# Fitting a minibinder helix to a SocA-like Panacea domain

How can a helix cover a patch of aromatic rings while also satisfying the polar and charged groups among them? That was the problem posed by this site on the target, an antitoxin SocA-like Panacea domain-containing protein. Burying nonpolar surface is generally favorable, but a polar group that loses its water needs another partner.

Target sequence: MAITTSSAITDYFIWLANETGSLLSNLKLQKLVYYAQAWYLALHDQPLFDEDFEAWVHGPVIPALYQEYKKFGWKPVLKDVESPNFSDQVHEFLAELSEVYFGCDAFELEQMTHREDPWIEARGNIPQDAPSNAIISKEAMKEYYQKRAEAEED

Starting minibinder, 70 residues: GMTLKERVKELIRIAAYYIRNGDPEIKAKAYIIFNALYELLFQIDRDGDDYEMHERDANELERALEEIAQ

Computed backbone of the complex, before any changes:
């Protein structure tokens, strides 16, 4: 059972960008929301939100979020939001996640997802530049990042 | 002629060249333009020709990139 929505997680990152004076594009937003879900599944065996990611050419994307923010084109998302009301555990999780990923640019994050099994497996045998709406499995996300977390502890 | 997608990819290659070979000021400007072009490519790859804004954005970013070279 999901504990929030993809929109709320999105608002957290937009709020963080506003607070830090950072610029946040649609593509970067998609990747940050992806890693939040992926690591929450891996660490807590529970999705943050129910929405699925599709394996687009440029990495994991939630289509509804893409549609909402595409009006900004290449320009940063401009939205005045407050930090969402999450439990202390979710806030701590998002803060730690942000320390790892928030400083990466969108291109870097995309390249990371292209090297990781959840996106690769959802693409299957199609060419890297071919469009796809294939769903990236939550189970694949959980398994890959769990394995990665265990390897990093060693 | 060259498609809009092909044009944007070429501009990305040019920006990448300046990132690799420019002095620090040129690198910084090229990096900003590279990321903007990559965002545009992201949207072209989804929307294709559906969004007139894409061509206007490409024209704007090309002019910005040309100004770096001066």
């Amino acid at each position: 059972m999901a504990i929030t929505t993809s929109s709320a997680i999105t608002d957290y990152f937009i709020w963080l960008a506003n607070e830090t004076g950072s610029l946040l594009s649609n593509l970067k937003l998609q990747k940050l929301v992806y890693y939040a879900q992926a690591w929450y599944l891996a660490l807590h065996d529970q999705p943050l939100f129910d929405e699925d990611f599709e394996a687009w050419v440029h990495g994991p994307v939630i289509p509804a979020l893409y549609q909402e923010y595409k009006k900004f084109g290449w320009k940063p998302v401009l939205k005045d939001v407050e930090s969402p009301n999450f439990s202390d555990q979710v806030h701590e999780f998002l803060a730690e996640l942000s320390e790892v990923y928030f400083g990466c640019d969108a291109f870097e994050l995309e390249q990371m997802t292209h090297r990781e099994d959840p996106w690769i497996e959802a693409r299957g045998n199609i060419p890297q530049d071919a469009p796809s709406n294939a769903i990236i499995s939550k189970e694949a996300m959980k398994e890959y990042y769990q394995k990665r977390a265990e390897a990093e502890e060693d | 002629g060259m498609t809009l997608k092909e044009r944007v990819k070429e501009l990305i290659r040019i920006a990448a060249y300046y990132i690799r070979n420019g002095d620090p000021e040129i690198k910084a400007k090229a990096y900003i333009i590279f990321n903007a072009l990559y965002e545009l490519l992201f949207q072209i790859d989804r929307d294709g020709d559906d969004y007139e804004m894409h061509e206007r954005d490409a024209n704007e970013l090309e002019r910005a990139l040309e100004e770096i070279a001066q």

All structures and outcomes here were computed, so the verdicts reflect predicted interfaces rather than measured affinities.

The binder met the target mainly through helix 2, with some help from helix 3. A script made each design by mutating the best binder so far, called the template. Mutated positions always belong to the binder.

## The middle of helix 2 and its neighbors

The first design changed F to Y at position 42, where the phenylalanine lay among target residues N26, L27, W56, H58, V61 and Y66. In the prediction, this variant looked like a far worse binder than the template. Y42 kept those neighbors and added a hydrogen bond to target N26, so the contacts did not explain the loss. Possibly the hydroxyl cost more to bury than its bond repaid.

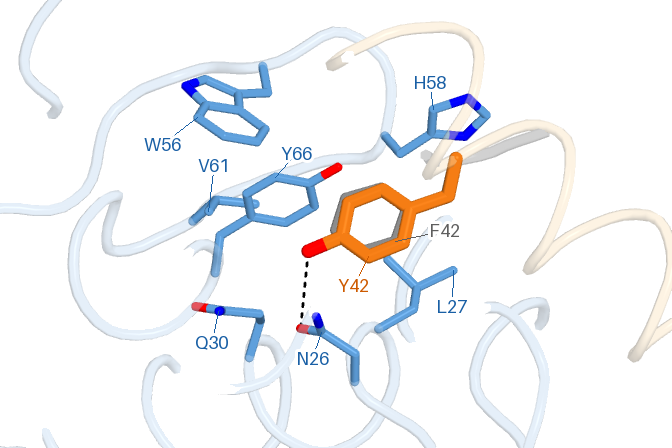
F to Y at position 42, with the old side chain in gray, the new one in orange, and target residues including N26, W56 and Y66 in blue. These views use one predicted model apiece and draw its polar contacts as dashes; some don't hold up in repeat predictions, and the text doesn't count them.

The next design combined A to E at position 36, R to K at 46, D to A at 57 and E to N at 60. Binder A36 and D57 had rested against target W74, which E60 only grazed, while R46 had touched target W56 and Y66 and hydrogen-bonded to N133. With these mutations in place, predicted binding fell sharply. No reliable pose emerged, leaving the cause unresolved.

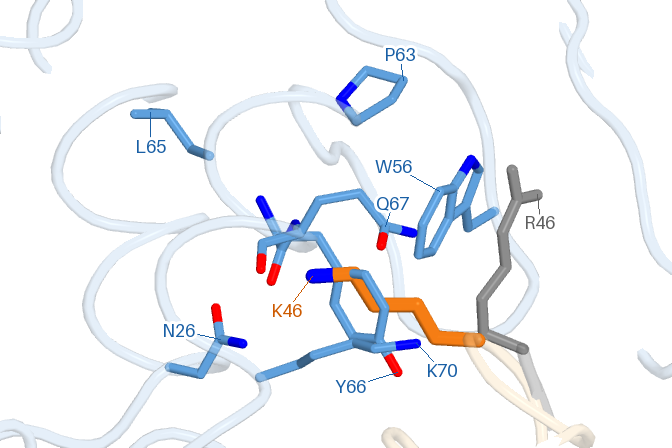
R to K at position 46, overlaid on the earlier pose, near target W56, Y66 and K70.

Another design changed A to G at position 36, Y to R at 38, E to I at 39 and R to G at 46. Binder Y38 had contacted target L27, H58 and F107 and hydrogen-bonded to E110. Binder E39 had hydrogen-bonded to target S25 and the L27 backbone, while A36 and R46 had the partners just described. The computed outcome was a complex of about the same stability, and the template stayed.

R38 formed a salt bridge with target E110, I39 lay against target S25, L27 and W74, and both glycines made only glancing contact. Binder Q43 also found new hydrogen bonds, so gains may have offset losses.

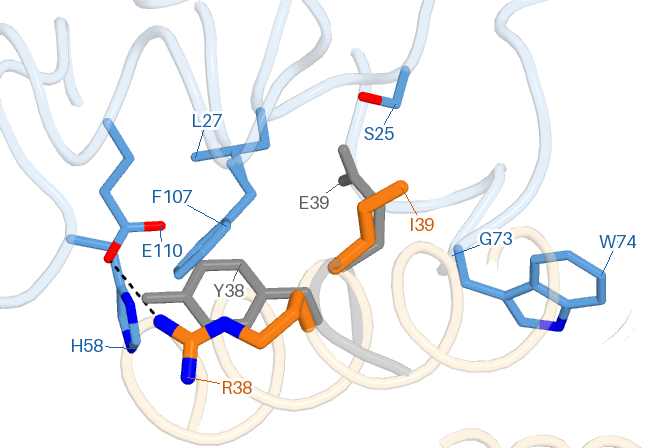
E to I at position 39 and Y to R at 38, with target S25, L27, W74, F107 and E110.

D to V at position 45 replaced an aspartate that touched and hydrogen-bonded to target H58. The variant showed a large loss of predicted affinity and could not be placed with confidence. Valine's side chain cannot hydrogen-bond, which suggested that the histidine needed a polar partner here.

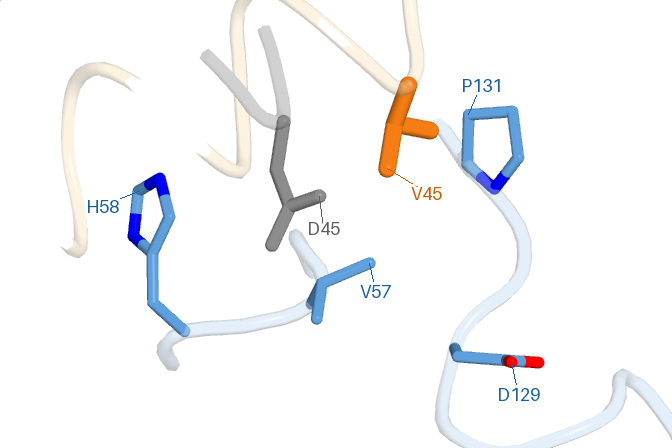
D to V at position 45, beside target V57 and H58.

L to T at position 41 came with F to T at 42, Q to T at 43 and R to V at 46. Binder L41 had touched target H58, and Q43 had met target Y66 and the G73 backbone, flanking the aromatic contacts of F42 and R46. Against the target, this variant was predicted to perform far worse than the template. T41 had no stable contact, T42 reached only target H58, and binder F34 and Y38 lost packing too. The smaller side chains probably left the site underfilled, though no single mutation could be blamed.

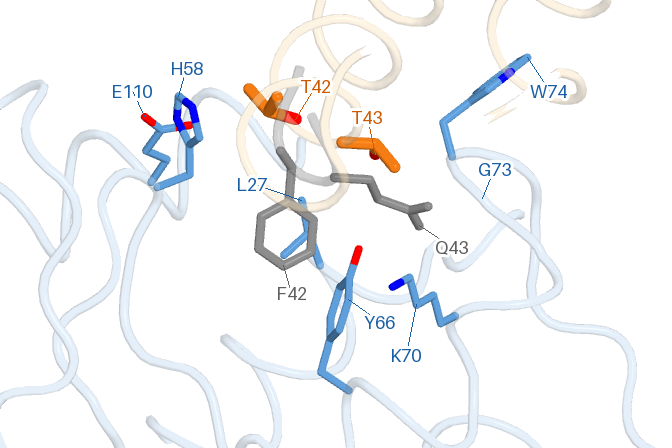
F to T at position 42 and Q to T at 43, with target H58, Y66, G73 and W74.

## Along helix 2 and across to helix 3

The next design changed F to Q at position 34, F to H at 42, R to S at 46 and E to Q at 60. Binder F34 had leaned on target F107, F42 and R46 had shared target W56 and Y66, and E60 had brushed target W74. Once these mutations were made, the modelled interaction was severely undermined. No dependable pose remained, so lost nonpolar packing was only a plausible explanation.

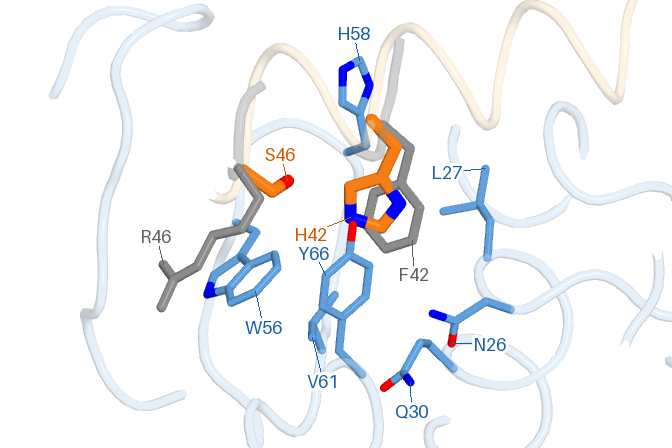
F to H at position 42 and R to S at 46, with target L27, W56, H58 and Y66.

Y to L at position 31 was combined with F to Q at 34, A to S at 36 and Y to K at 51. Binder Y31 had hydrogen-bonded to target D105, F34 and A36 had touched target F107 and W74 respectively, and loop residue Y51 had no regular partner. The variant looked like a much worse binder in the prediction. Its placement was uncertain, but the result suggested that keeping F42 was not sufficient.

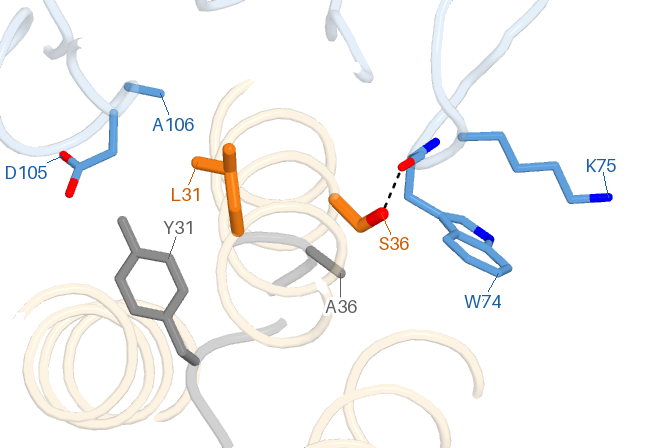
A to S at position 36 and Y to L at 31, with target W74 and D105.

Another design changed Y to N at position 31, N to L at 35, F to N at 42 and E to Y at 60. Binder Y31 had bonded to target D105 and F42 had occupied the central pocket, whereas N35 only skimmed target D105 and F107, as E60 did W74. With these mutations in place, computed binding fell steeply. There was no trustworthy pose, and removal of the F42 ring was a likely but unisolated cause.

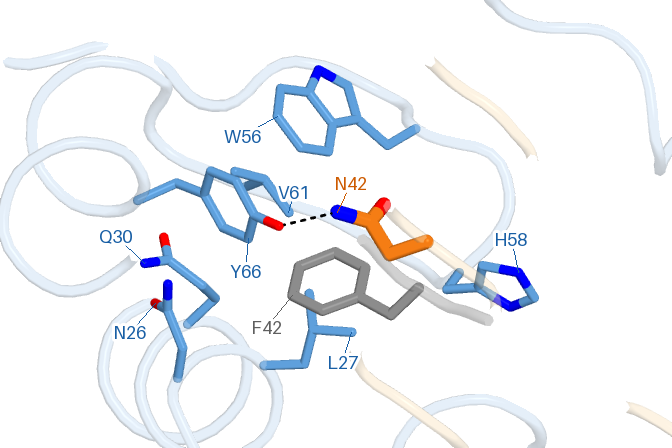
F to N at position 42, among target N26, L27, W56, H58 and Y66.

F to V at position 34 came with F to Y at 42, D to M at 57 and L to I at 61. The phenylalanines had met target F107 and the central pocket, while D57 and L61 on binder helix 3 lay against target W74. The predicted outcome was a greatly destabilized complex, without a settled pose. Y42 had been damaging alone and may have sufficed here.

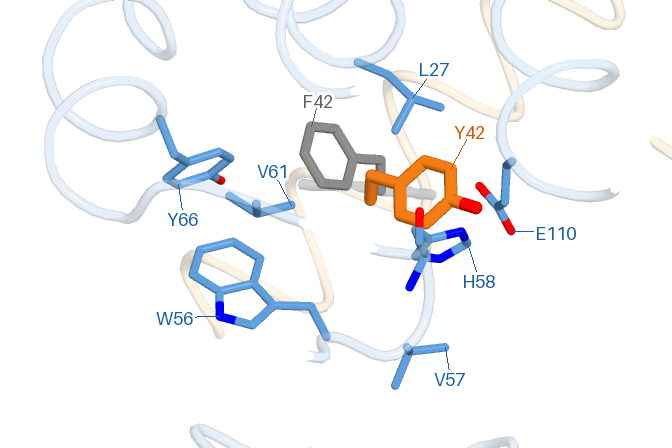
F to Y at position 42, overlaid on the earlier pose, with target L27, W56, H58 and Y66.

## Around target W56 and Y66

F to K at position 42 put a flexible, charged chain in place of the ring that contacted target L27, W56, Y66 and their neighbors. This gave a large loss of predicted affinity. No convincing pose was found; presumably the pocket poorly accommodated a buried charge in exchange for a flat, nonpolar surface.

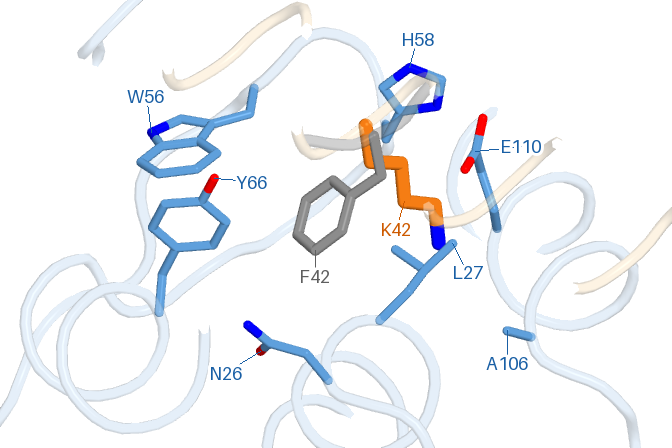
F to K at position 42, overlaid on the earlier pose, near target L27, W56 and Y66.

The next design changed Y to F at position 31, F to Q at 34, R to K at 46 and Y to M at 51. Binder Y31 had bonded to target D105, F34 had touched target F107, R46 had reached target W56, Y66 and N133, and Y51 had no lasting contact. Against the target, the variant performed far worse in the prediction. F31 and K46 kept their packing but lost their hydrogen bonds, Q34 disengaged, and binder Y38 lost hold of target H58 and E110. That stretch of helix 2 may have loosened as a whole.

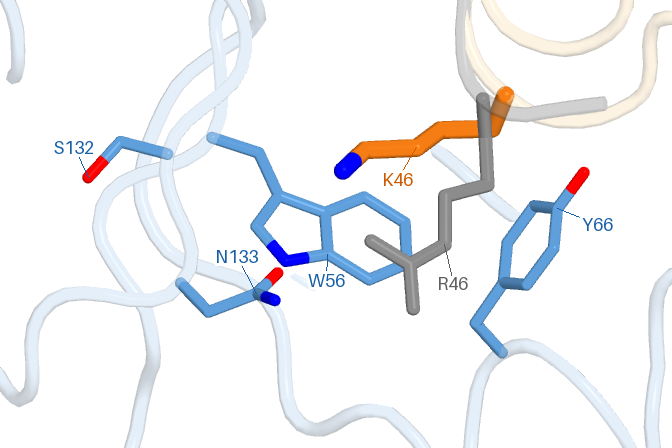
R to K at position 46, with target W56, Y66 and N133.

R to A at position 46 shortened the side chain that lay on target W56 and Y66 and hydrogen-bonded to N133. Once this mutation was made, the predicted interaction was strengthened, and the design became the template. A46 still touched both rings, although the hydrogen bond was gone. Alanine favors helices and has no flexible chain to immobilize, so it may have provided the useful packing at lower cost.

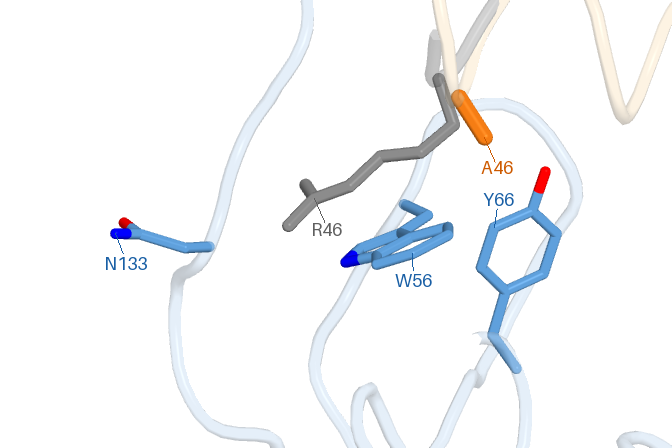
R to A at position 46, with target W56, Y66 and N133.

## The acidic edge and the binder's periphery

Y to K at position 31 replaced the tyrosine that hydrogen-bonded to target D105. In the prediction, the variant looked like neither a better nor a worse binder than the A46 template, and it was not kept. K31 formed a salt bridge with target D105, apparently an even trade.

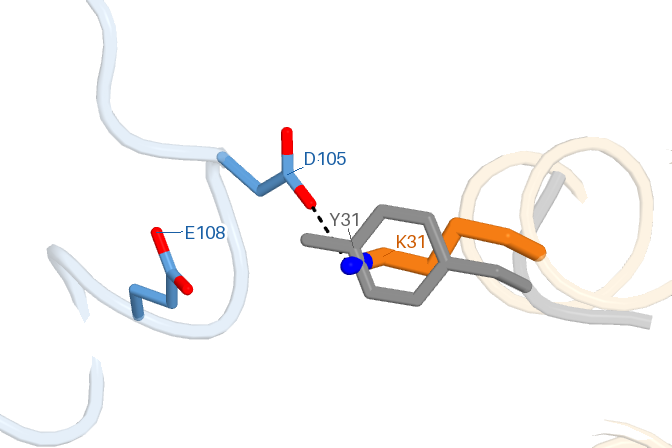
Y to K at position 31, near target D105 and E108.

Y to N at position 31 came with Y to F at 38, E to D at 39 and A to V at 46. Binder Y31 had hydrogen-bonded to target D105, Y38 to target E110, and E39 to target S25 and L27, while A46 touched target W56 and Y66. With these mutations in place, predicted binding fell.

N31 scarcely reached target D105, and F38 kept its packing without the hydrogen bond. D39 held target S25 but lost L27, and V46 retained both aromatic neighbors. The missing polar contacts probably contributed, in unknown shares.

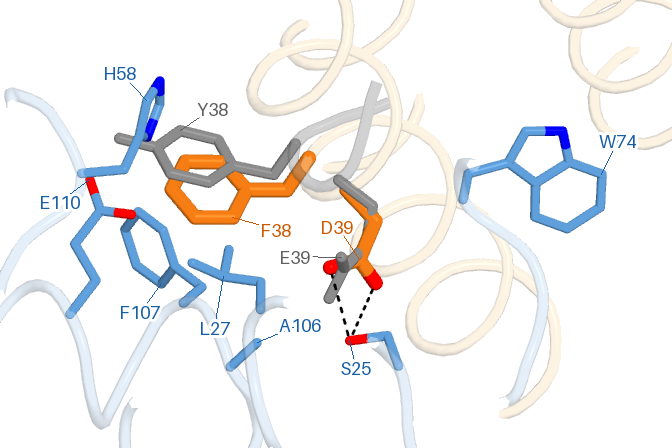
Y to F at position 38 and E to D at 39, with target S25, L27, F107 and E110.

Another design changed R to S at position 13, Y to K at 31, N to L at 35 and Q to N at 43. In the template, R13 on helix 1 had no consistent target contact, Y31 and N35 met target D105, and Q43 touched target G73 and hydrogen-bonded to Y66. The predicted outcome was a more stable complex, and all four mutations entered the template.

K31 made a salt bridge with target D105, L35 rested against the same residue, and N43 kept only target G73. Binder E39 gained a hydrogen bond to the target's N26 backbone, and binder D47 gained packing against target K70. Since K31 alone had been neutral, the benefit probably involved the other mutations, perhaps through better seating of the helix.

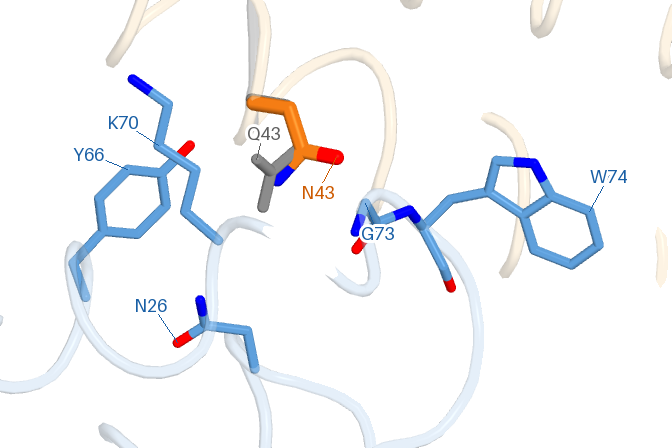
Q to N at position 43, with target N26, Y66, K70 and G73.

Y to H at position 38 altered the ring that contacted target L27, H58 and F107 and hydrogen-bonded to E110. Predicted affinity was at parity with the template, which was retained. H38 lost target L27 and H58 but kept F107 and the bond to E110, suggesting that these were the more important partners.

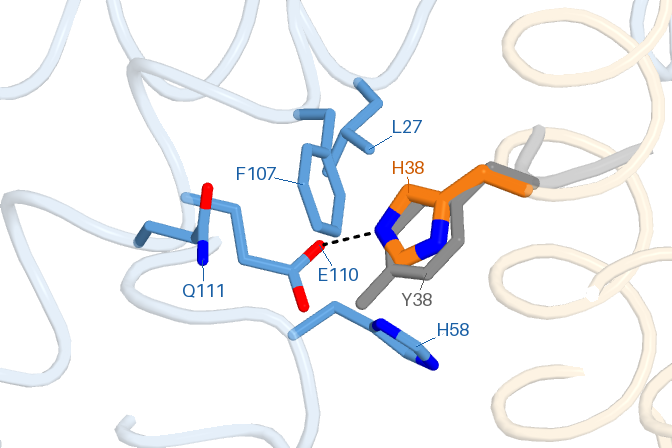
Y to H at position 38, with target L27, H58, F107 and E110.

Y to R at position 38 replaced the same tyrosine, with the same contacts, by a positively charged residue. Against the target, the variant was predicted to perform on par with the template, so Y38 stayed. R38 lay on target F107 and formed a salt bridge with E110, apparently doing the same job through different chemistry.

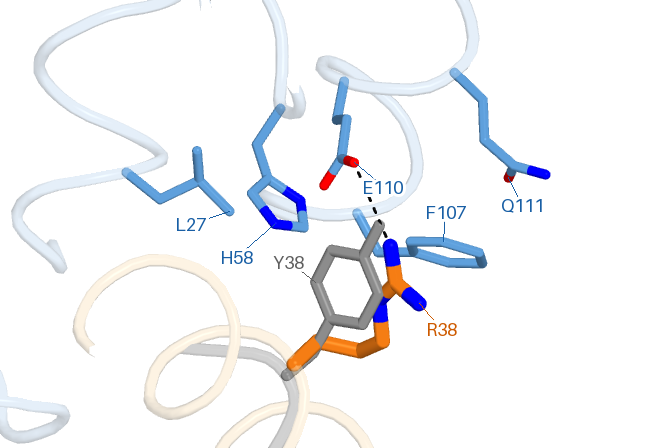
Y to R at position 38, with target L27, H58, F107 and E110.

I to A at position 68 trimmed a helix 3 residue with no persistent target contact. Once this mutation was made, the modelled interaction was preserved at about the template's level, and the change was not adopted. A68 also stayed clear of the target, which probably explained the result, although binder D47 lost its packing against target K70.

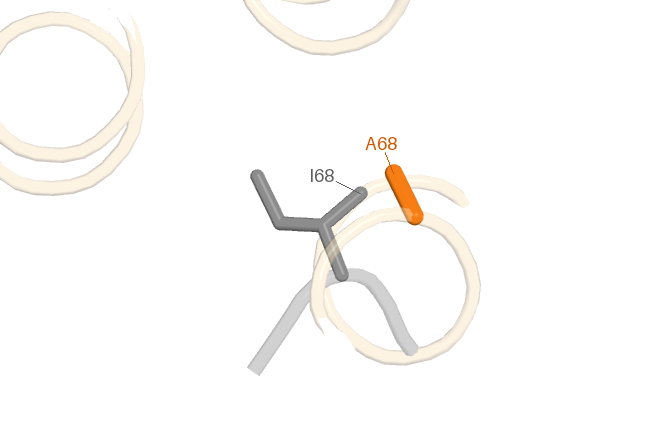
I to A at position 68, with no target residue close enough to be drawn.

## The interface as a whole

The best design carried R to A at position 46, followed by R to S at 13, Y to K at 31, N to L at 35 and Q to N at 43. It was predicted to bind far better than the start, with a confidently modelled interface.

Its sequence: GMTLKERVKELISIAAYYIRNGDPEIKAKAKIIFLALYELLFNIDADGDDYEMHERDANELERALEEIAQ

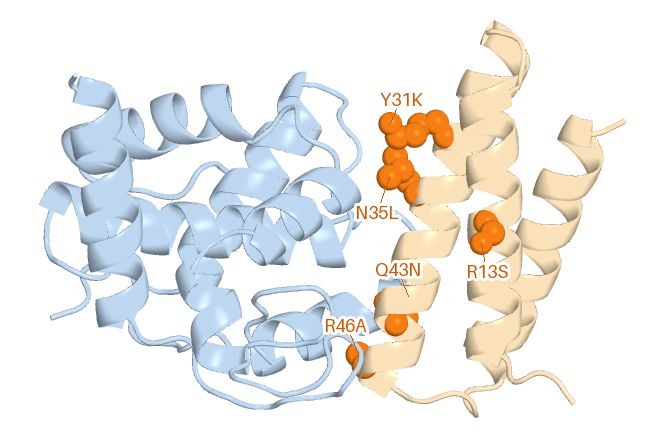
The final complex, with the target in pale blue, the binder in pale orange, and side chains that differ from the start as orange spheres.

The predictions favored a helix anchored by phenylalanine at binder position 42, with aspartate at 45 bonding to target H58 and a small alanine at 46 against target W56 and Y66. Position 38 accepted tyrosine, histidine or arginine, each able to touch target F107 while offering E110 a polar partner. Position 31 likewise served target D105 with either tyrosine or lysine.

Other positions were never tested alone. The best model placed binder F34 on target F107, L41 on target H58, and A36, D57 and L61 around target W74. Binder E39 bonded to target S25 and the adjacent backbone, and D47 to target Y66 and K70. Binder S13, L35 and N43 were favored only as part of a group.

The predictions argued against tyrosine or lysine at 42, valine at 45, and the combinations that removed F34 or F42 or stripped several polar contacts without replacement. They favored a nonpolar ring in the central pocket, compact packing beside it, and complementary polar side chains around the edge.